Q: The target is a ParE-like toxin domain-containing protein from a Poribacteria bacterium, and the binder is a nanobody, each numbered sequentially along its chain.

Target: MNNSQFEHIRNQKFITLLRKLPTHIQRRAAKQFQILQDHPLYPSLHFKKVSGLWSLRITDDYRALGYEENGTIIWFWIGKHDEYERRI

Starting nanobody: QVQLVESGGGLVQAGGSLRLSCAASGRTDSIDIMGWFRQAPGKERDIVAAIEWKDGTTYYADSVKGRFTISRDNAKNTVYLQMNSLKPEDTAVYYCNADLDGASPSDDDDSWGQGTQVTVSS

The two are predicted to dock like this:
């Protein structure tokens, strides 16, 4: 199982959504993205492609979504698991 | 809160072995993953190995695959790192980490041990 090394960019839409979340979720997201840079198979990340989008687990209740463009994943959304399921 | 106590570090010659232990106590029911990070002088703390607490799935950094083995003892809430074929590049402070699900601010505050020095001489 091979999760290729990608560049990761969090766009302005993502940042706007992130700032609205509870502070501890913001810290967890920062940790998850730091690990993702060099360790995409780290177990808590659940980094995988679902329905054409890349998915990242922040906590059991929060997810992030990105789309792939030329070896880069552009993360455009973060939010609760219920909303995530409606988007995939 | 979760308290983590590391042991087993020390000085060893290249090619040697060490076994690190990390015992968790306190609110251990929220542990999602336990593992080991290391920090060499002048470098950022980076992951070495991790084990998912519930199903036992393991992860290893590429630099340690085949040399290090992570394992757990659920009854003792303890994780071990068996380090074989040690190299000078493995010299670092090794930190135990309990990765909680992050649902509460207090779950993130006390997820690290104090660290144990591993020094590998050439």
């Amino acid at each position: 199982m091979n999760n290729s090394q990608f560049e990761h960019i969090r766009n302005q839409k993502f940042i706007t959504l992130l700032r609205k979340l509870p502070t501890h979720i913001q810290r967890r997201a920062a940790k998850q993205f730091q690990i993702l840079q060099d360790h995409p198979l780290y177990p808590s990340l659940h980094f995988k492609k679902v329905s054409g989008l890349w998915s990242l687990r922040i906590t059991d209740d929060y997810r992030a979504l990105g789309y792939e463009e030329n070896g880069t994943i552009i993360w455009f959304w973060i939010g609760k698991h219920d909303e995530y399921e409606r988007r995939i | 809160q979760v308290q983590l106590v590391e042991s087993g570090g020390g000085l060893v010659q290249a090619g040697g072995s060490l076994r690190l232990s990390c015992a968790a106590s306190g609110r251990t029911d929220s542990i999602d993953i336990m593992g080991w990070f290391r920090q060499a002088p002048g470098k950022e703390r980076d992951i070495v190995a991790a084990i998912e607490w519930k199903d036992g799935t393991t992860y290893y950094a590429d630099s340690v695959k085949g040399r290090f083995t992570i394992s757990r003892d659920n009854a003792k809430n303890t994780v071990y790192l068996q380090m074989n074929s040690l190299k000078p590049e493995d010299t670092a402070v090794y930190y135990c980490n309990a990765d909680l699900d992050g649902a509460s601010p207090s779950d993130d505050d006390d997820s690290w041990g104090q660290g144990t020095q591993v020094t590998v001489s050439s």

How does it sit?

A: The structures here are computed, and every effect on binding comes from calculation, not experiment. The binder's I33, D46, I47, A50, E52 and Y59 cover a target patch spanning H39 to S44. Its D32 pairs with the target's R57, and D99 in CDR3 with R28 and K31. Further along CDR3, D101 lies near the target's like-charged D60, and P105 rests on H24.

Q: The binder's G102 grazes the target's H24, I25 and T59. How would you rate G102Y?

A: Harmful, most likely. No reliable pose emerges; perhaps the ring is too large for this spot.

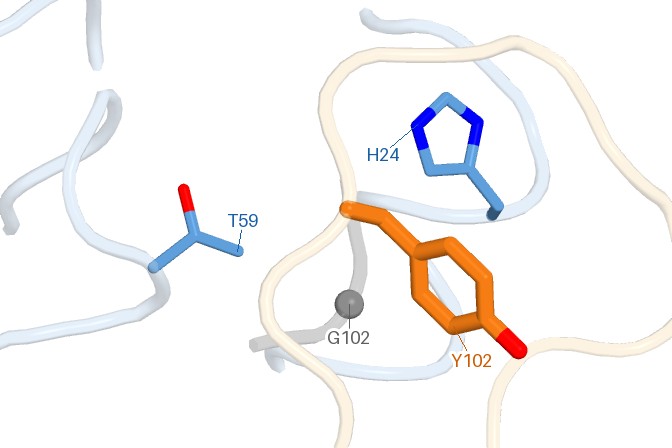
G102Y near the target's H24 and T59, with the old side chain gray, the new one orange and target residues blue. Here and below, any dashes link polar atoms that lie close in one sampled model; the discussion ignores those that don't recur across predictions.

Q: The binder's A50 touches the target's Y42, S104 skims H24, and Y59 hydrogen-bonds to H39 while lying against L41, Y42 and P43. What does A50N/Y59D/S104D do to predicted affinity?

A: It falls, and the pose is uncertain. Losing Y59's broad ring is a plausible cause, though the three mutations are not separated.

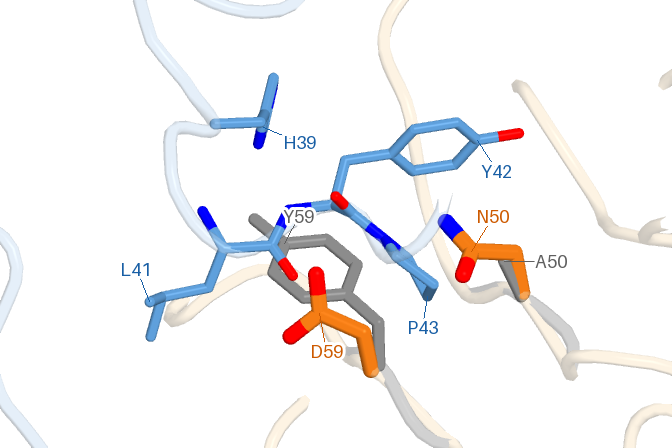
Y59D and A50N overlaid on the earlier pose, by the target's H39, L41, Y42 and P43.

Q: The binder's I33 sits on the target's Y42, P43 and S44, while A103 has no lasting contact. Would skipping I33V/A103E mean missing a better binder?

A: Yes, it is predicted to bind far better and becomes the working design. V33 keeps Y42 and S44. E103 hydrogen-bonds to H24, T59 and the backbone of D60 and D61, which may outweigh their like charge. The binder's D32 also gains R28 and E52 gains H46, while D46 leaves H39. Neither mutation can take sole credit.

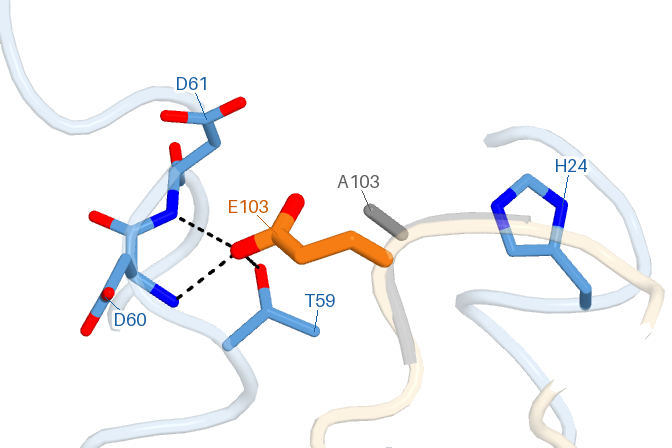
A103E with the target's H24, T59, D60 and D61.

Q: The binder's D101 and G102 only brush the area around the target's R28 and T59, and D109 holds nothing. D101L/G102P/D109L: keep or toss?

A: Keep; predicted binding improves greatly, making this the working design. L101 takes over from E103 on T59, P102 rests on H24 and R28, and L109 lies along R27, R28 and K31, with a backbone hydrogen bond to K31. The binder's D107 adds one to R27. Together, the new residues probably exploit the greasy stems of these basic helix side chains.

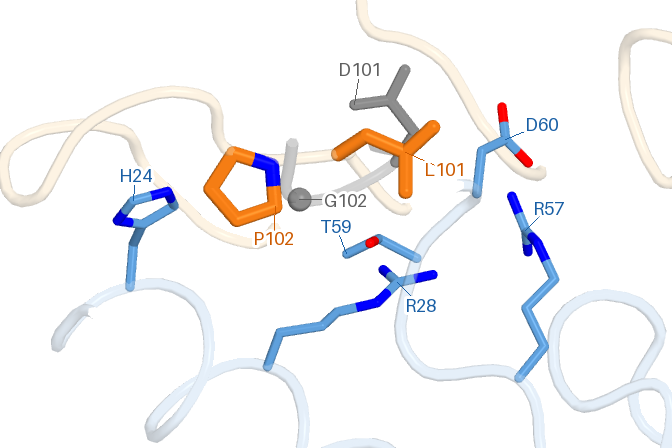
G102P and D101L among the target's H24, R28, R57, T59 and D60.

Q: The binder's P105 now just skirts the target's T23, H24 and R27. Is P105L predicted to improve on the working design?

A: No, it is a large step backward. L105 finds no stable partner, and the binder's L101, D107 and L109 lose their respective contacts with T59, R27 and R28. Proline may be holding the loop in shape.

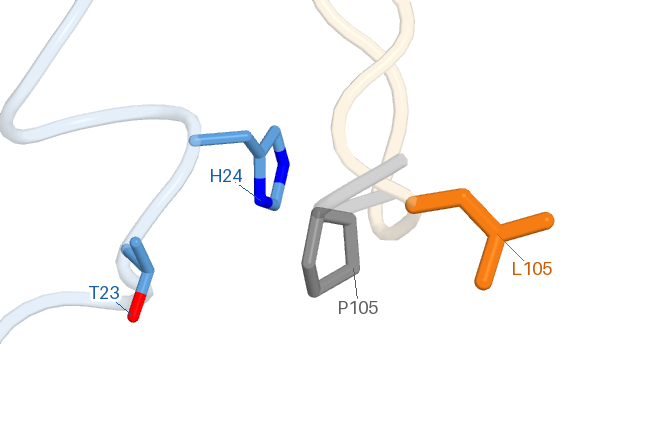
P105L beside the target's T23 and H24.

Q: The binder's L101 covers the target's T59, D107 bonds to R27, and L109 spans R27, R28 and K31. What is your rating of L101T/D107N/L109R?

A: Very harmful, most likely. T101 only grazes R57, and N107 and R109 make no lasting contact. Both leucines' packing is gone, and the basic helix may repel the arginine.

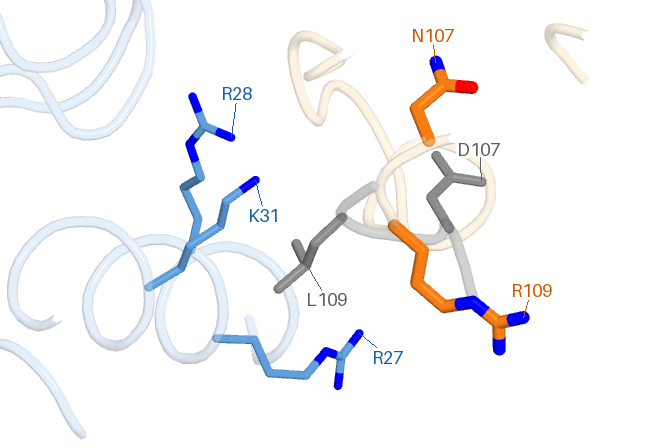
L109R and D107N by the target's R27, R28 and K31.

Q: The binder's D108 has no regular partner. How does predicted affinity respond to D108P?

A: It holds steady. P108 stays out of the interface too, so the working design keeps aspartate.

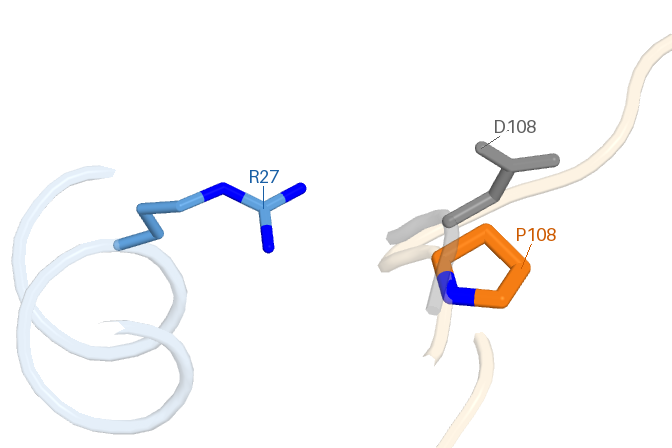
D108P near the target's R27.

Q: The binder's D32 bridges to the target's R28 and R57, L101 touches T59, and S104 skims H24. Would I miss anything by dropping D32W/L101P/S104G?

A: No, predicted binding declines sharply. W32 spreads over R28, S44, R57, T59 and D60, while P101 and G104 roughly preserve their predecessors' contacts. Both salt bridges go, as do backbone bonds from the binder's L100 to R28 and D107 to R27. Broader packing seems not to compensate.

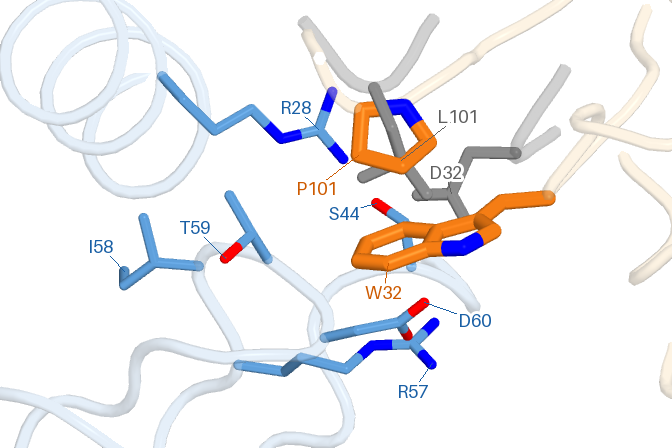
D32W and L101P with the target's R28, S44, R57, T59 and D60.

Q: The binder's D110 forms a salt bridge with the target's K31. Keep or toss D110F?

A: Toss; modelled binding worsens. F110 leans on K31, but the charge pair was apparently worth more.

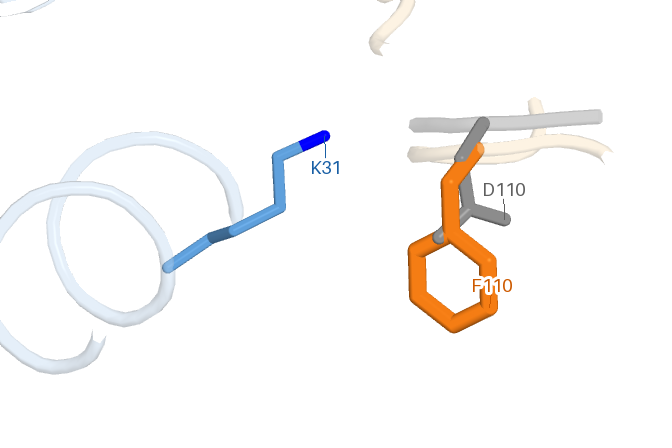
D110F beside the target's K31.

Q: The binder's D55, in CDR2, has no stable contact. Would you expect D55S to be an improvement?

A: Yes, it is a predicted improvement and becomes the working design. S55 also stays clear of the target, while the binder's D99 trades its R28 salt bridge for a hydrogen bond to Y42. These contacts don't readily explain the gain.

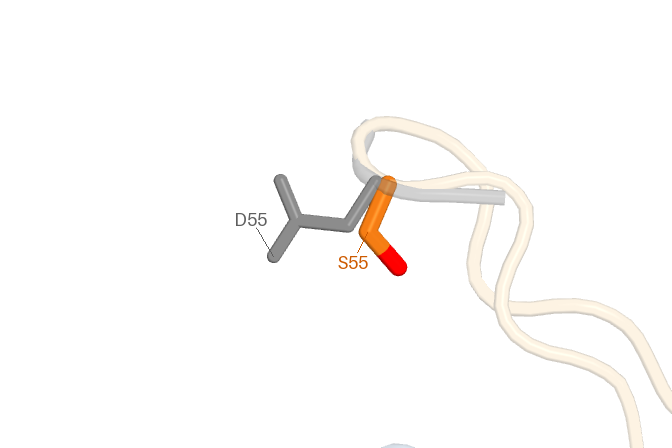
D55S, with no target residue close enough to show.

Q: The binder's D32 still pairs with the target's R28 and R57. How do you rate D32P?

A: Strongly harmful, most likely. P32 engages neither arginine. Taken with the tryptophan variant, this suggests the position needs its negative charge, although proline could also distort CDR1.

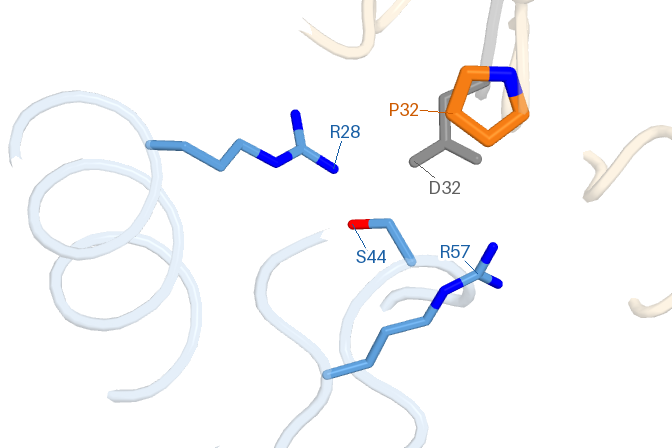
D32P near the target's R28, S44 and R57.

Q: The binder's L109 lies along the target's R27, R28 and K31. What happens to predicted affinity with L109Y?

A: It falls steeply. Y109 keeps R27 and R28 and bonds to the backbone of H24, but gives up K31. Leucine seems to fit this stretch of helix better than a longer ring.

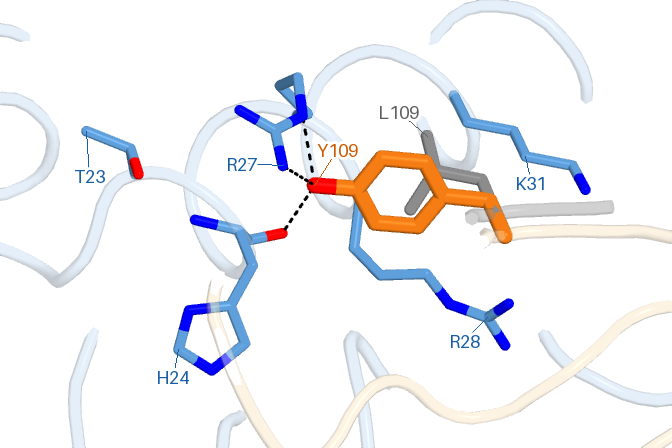
L109Y along the target's H24, R27, R28 and K31.

Q: The binder's Y59 bonds to the target's H39 and touches L41, Y42 and P43, while L101 covers T59. If I leave out Y59W/L101Y, do I lose a better binder?

A: No, it is expected to bind far worse. W59 loses the H39 hydrogen bond and the Y42 contact, and Y101 leaves T59, only brushing R57 and D60. Either larger ring could be a poor fit.

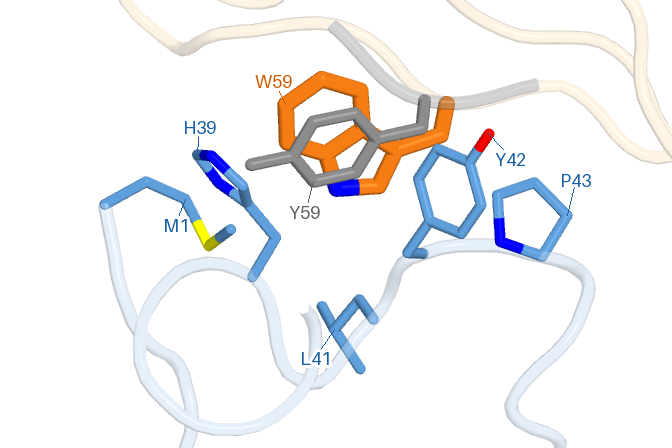
Y59W against the target's H39, L41, Y42 and P43.

Q: The binder's E52 touches the target's P43 and bonds to H46, Y59 covers H39 and L41 to P43, and D99 holds K31 and Y42. E52I/Y59N/D99V: keep or toss?

A: Toss; predicted binding is much worse, with no trustworthy pose. Several polar bonds and a ring are put at stake together, so the cause can't be singled out.

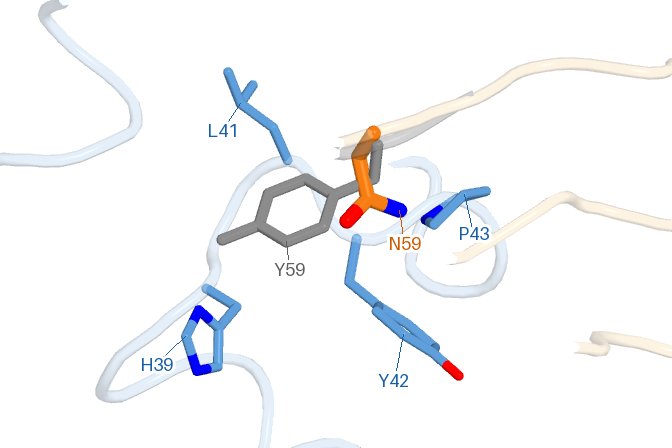
Y59N overlaid on the earlier pose, by the target's H39, L41, Y42 and P43.

Q: The binder's S104 makes only glancing contact with the target's H24. Does S104L beat the working design?

A: No, they are predicted to be roughly equal, so serine stays. The binder's P105 gains a backbone bond to R27, but L104 merely skims H24 and R27, probably burying little surface.

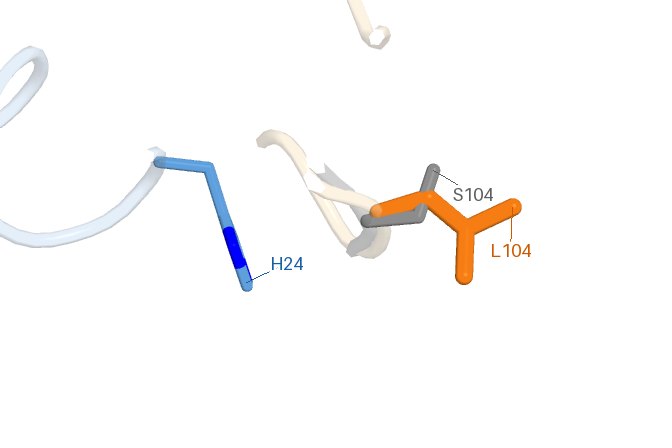
S104L near the target's H24.

Q: The binder's D99 has a salt bridge to the target's K31 and a hydrogen bond to Y42. Your rating for D99T?

A: Harmful, most likely. T99 keeps the Y42 bond but loses the salt bridge, suggesting that the charge contributes.

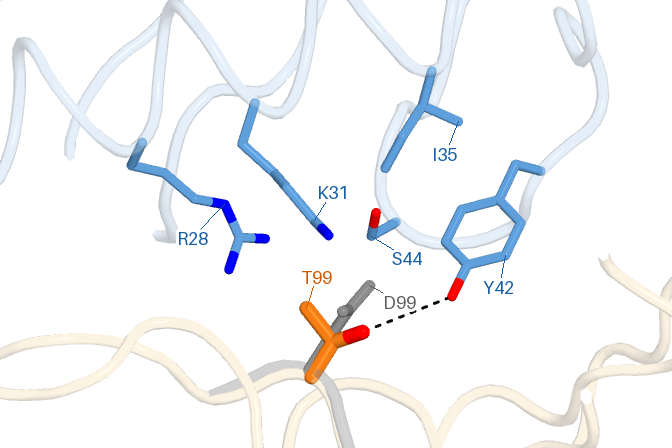
D99T among the target's R28, K31, Y42 and S44.

Q: The binder's P102 nestles against the target's H24 and R28. How does P102N change predicted affinity?

A: It drops a long way. N102 only grazes that site, and the binder's L101 loses T59. Since tyrosine also fared poorly, a compact, rigid residue probably serves best, both packing and positioning its neighbor.

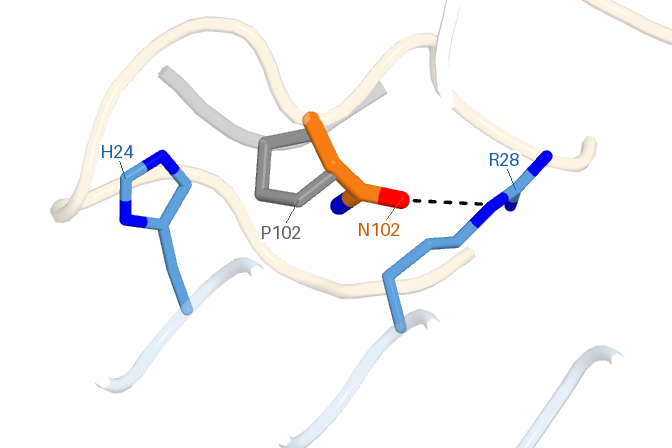
P102N by the target's H24 and R28.

Q: The binder's D99 links the target's K31 and Y42, and L109 covers R27, R28 and K31. Would passing over D99E/L109G cost me a better binder?

A: No, predicted binding declines greatly. E99 keeps its partners and adds R28 and S44, but G109 loses hold of the helix. The missing leucine is the likelier cause, though glutamate is not assessed alone.

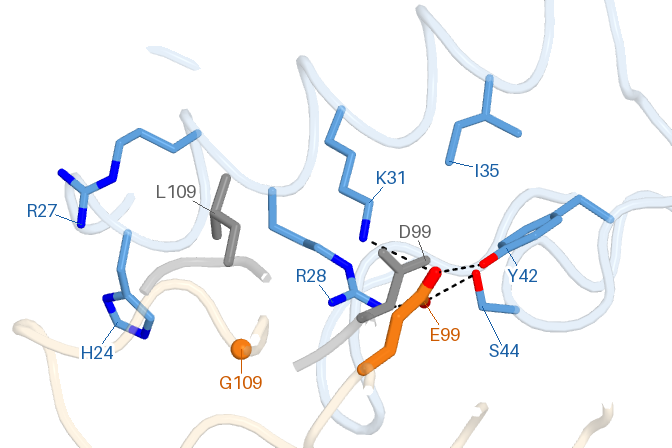
D99E and L109G with the target's R27, R28, K31, Y42 and S44.

Q: Which design comes out best overall?

A: The one carrying I33V/D55S/D101L/G102P/A103E/D109L. It is predicted to bind far better than the start, with a confidently modelled interface.

Its sequence: QVQLVESGGGLVQAGGSLRLSCAASGRTDSIDVMGWFRQAPGKERDIVAAIEWKSGTTYYADSVKGRFTISRDNAKNTVYLQMNSLKPEDTAVYYCNADLLPESPSDDLDSWGQGTQVTVSS

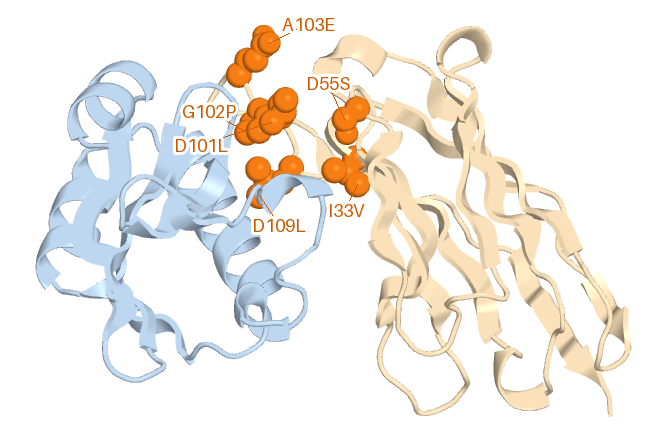
The final complex, with the target pale blue, the binder pale orange and the changed side chains as orange spheres.

Q: What does this target want from a binder?

A: The predictions favor acids paired with its basic residues: the binder's D32 with R28 and R57, and D99 and D110 with K31. They also favor snug nonpolar packing, with L109 along R27, R28 and K31, P102 on H24 and R28, and L101 on T59. Proline at binder position 105 seems to support that loop.

On the target's H39 to H46 stretch, the favored design uses Y59 for both a ring and a hydrogen bond, with V33, I47, A50 and E52 alongside, though Y59 is only ever changed in combination. Binder positions 104 and 108 look tolerant. The predictions argue against removing the paired acids, replacing the prolines at 102 and 105, or swapping the fitted leucines for bulky rings, polar residues or glycine.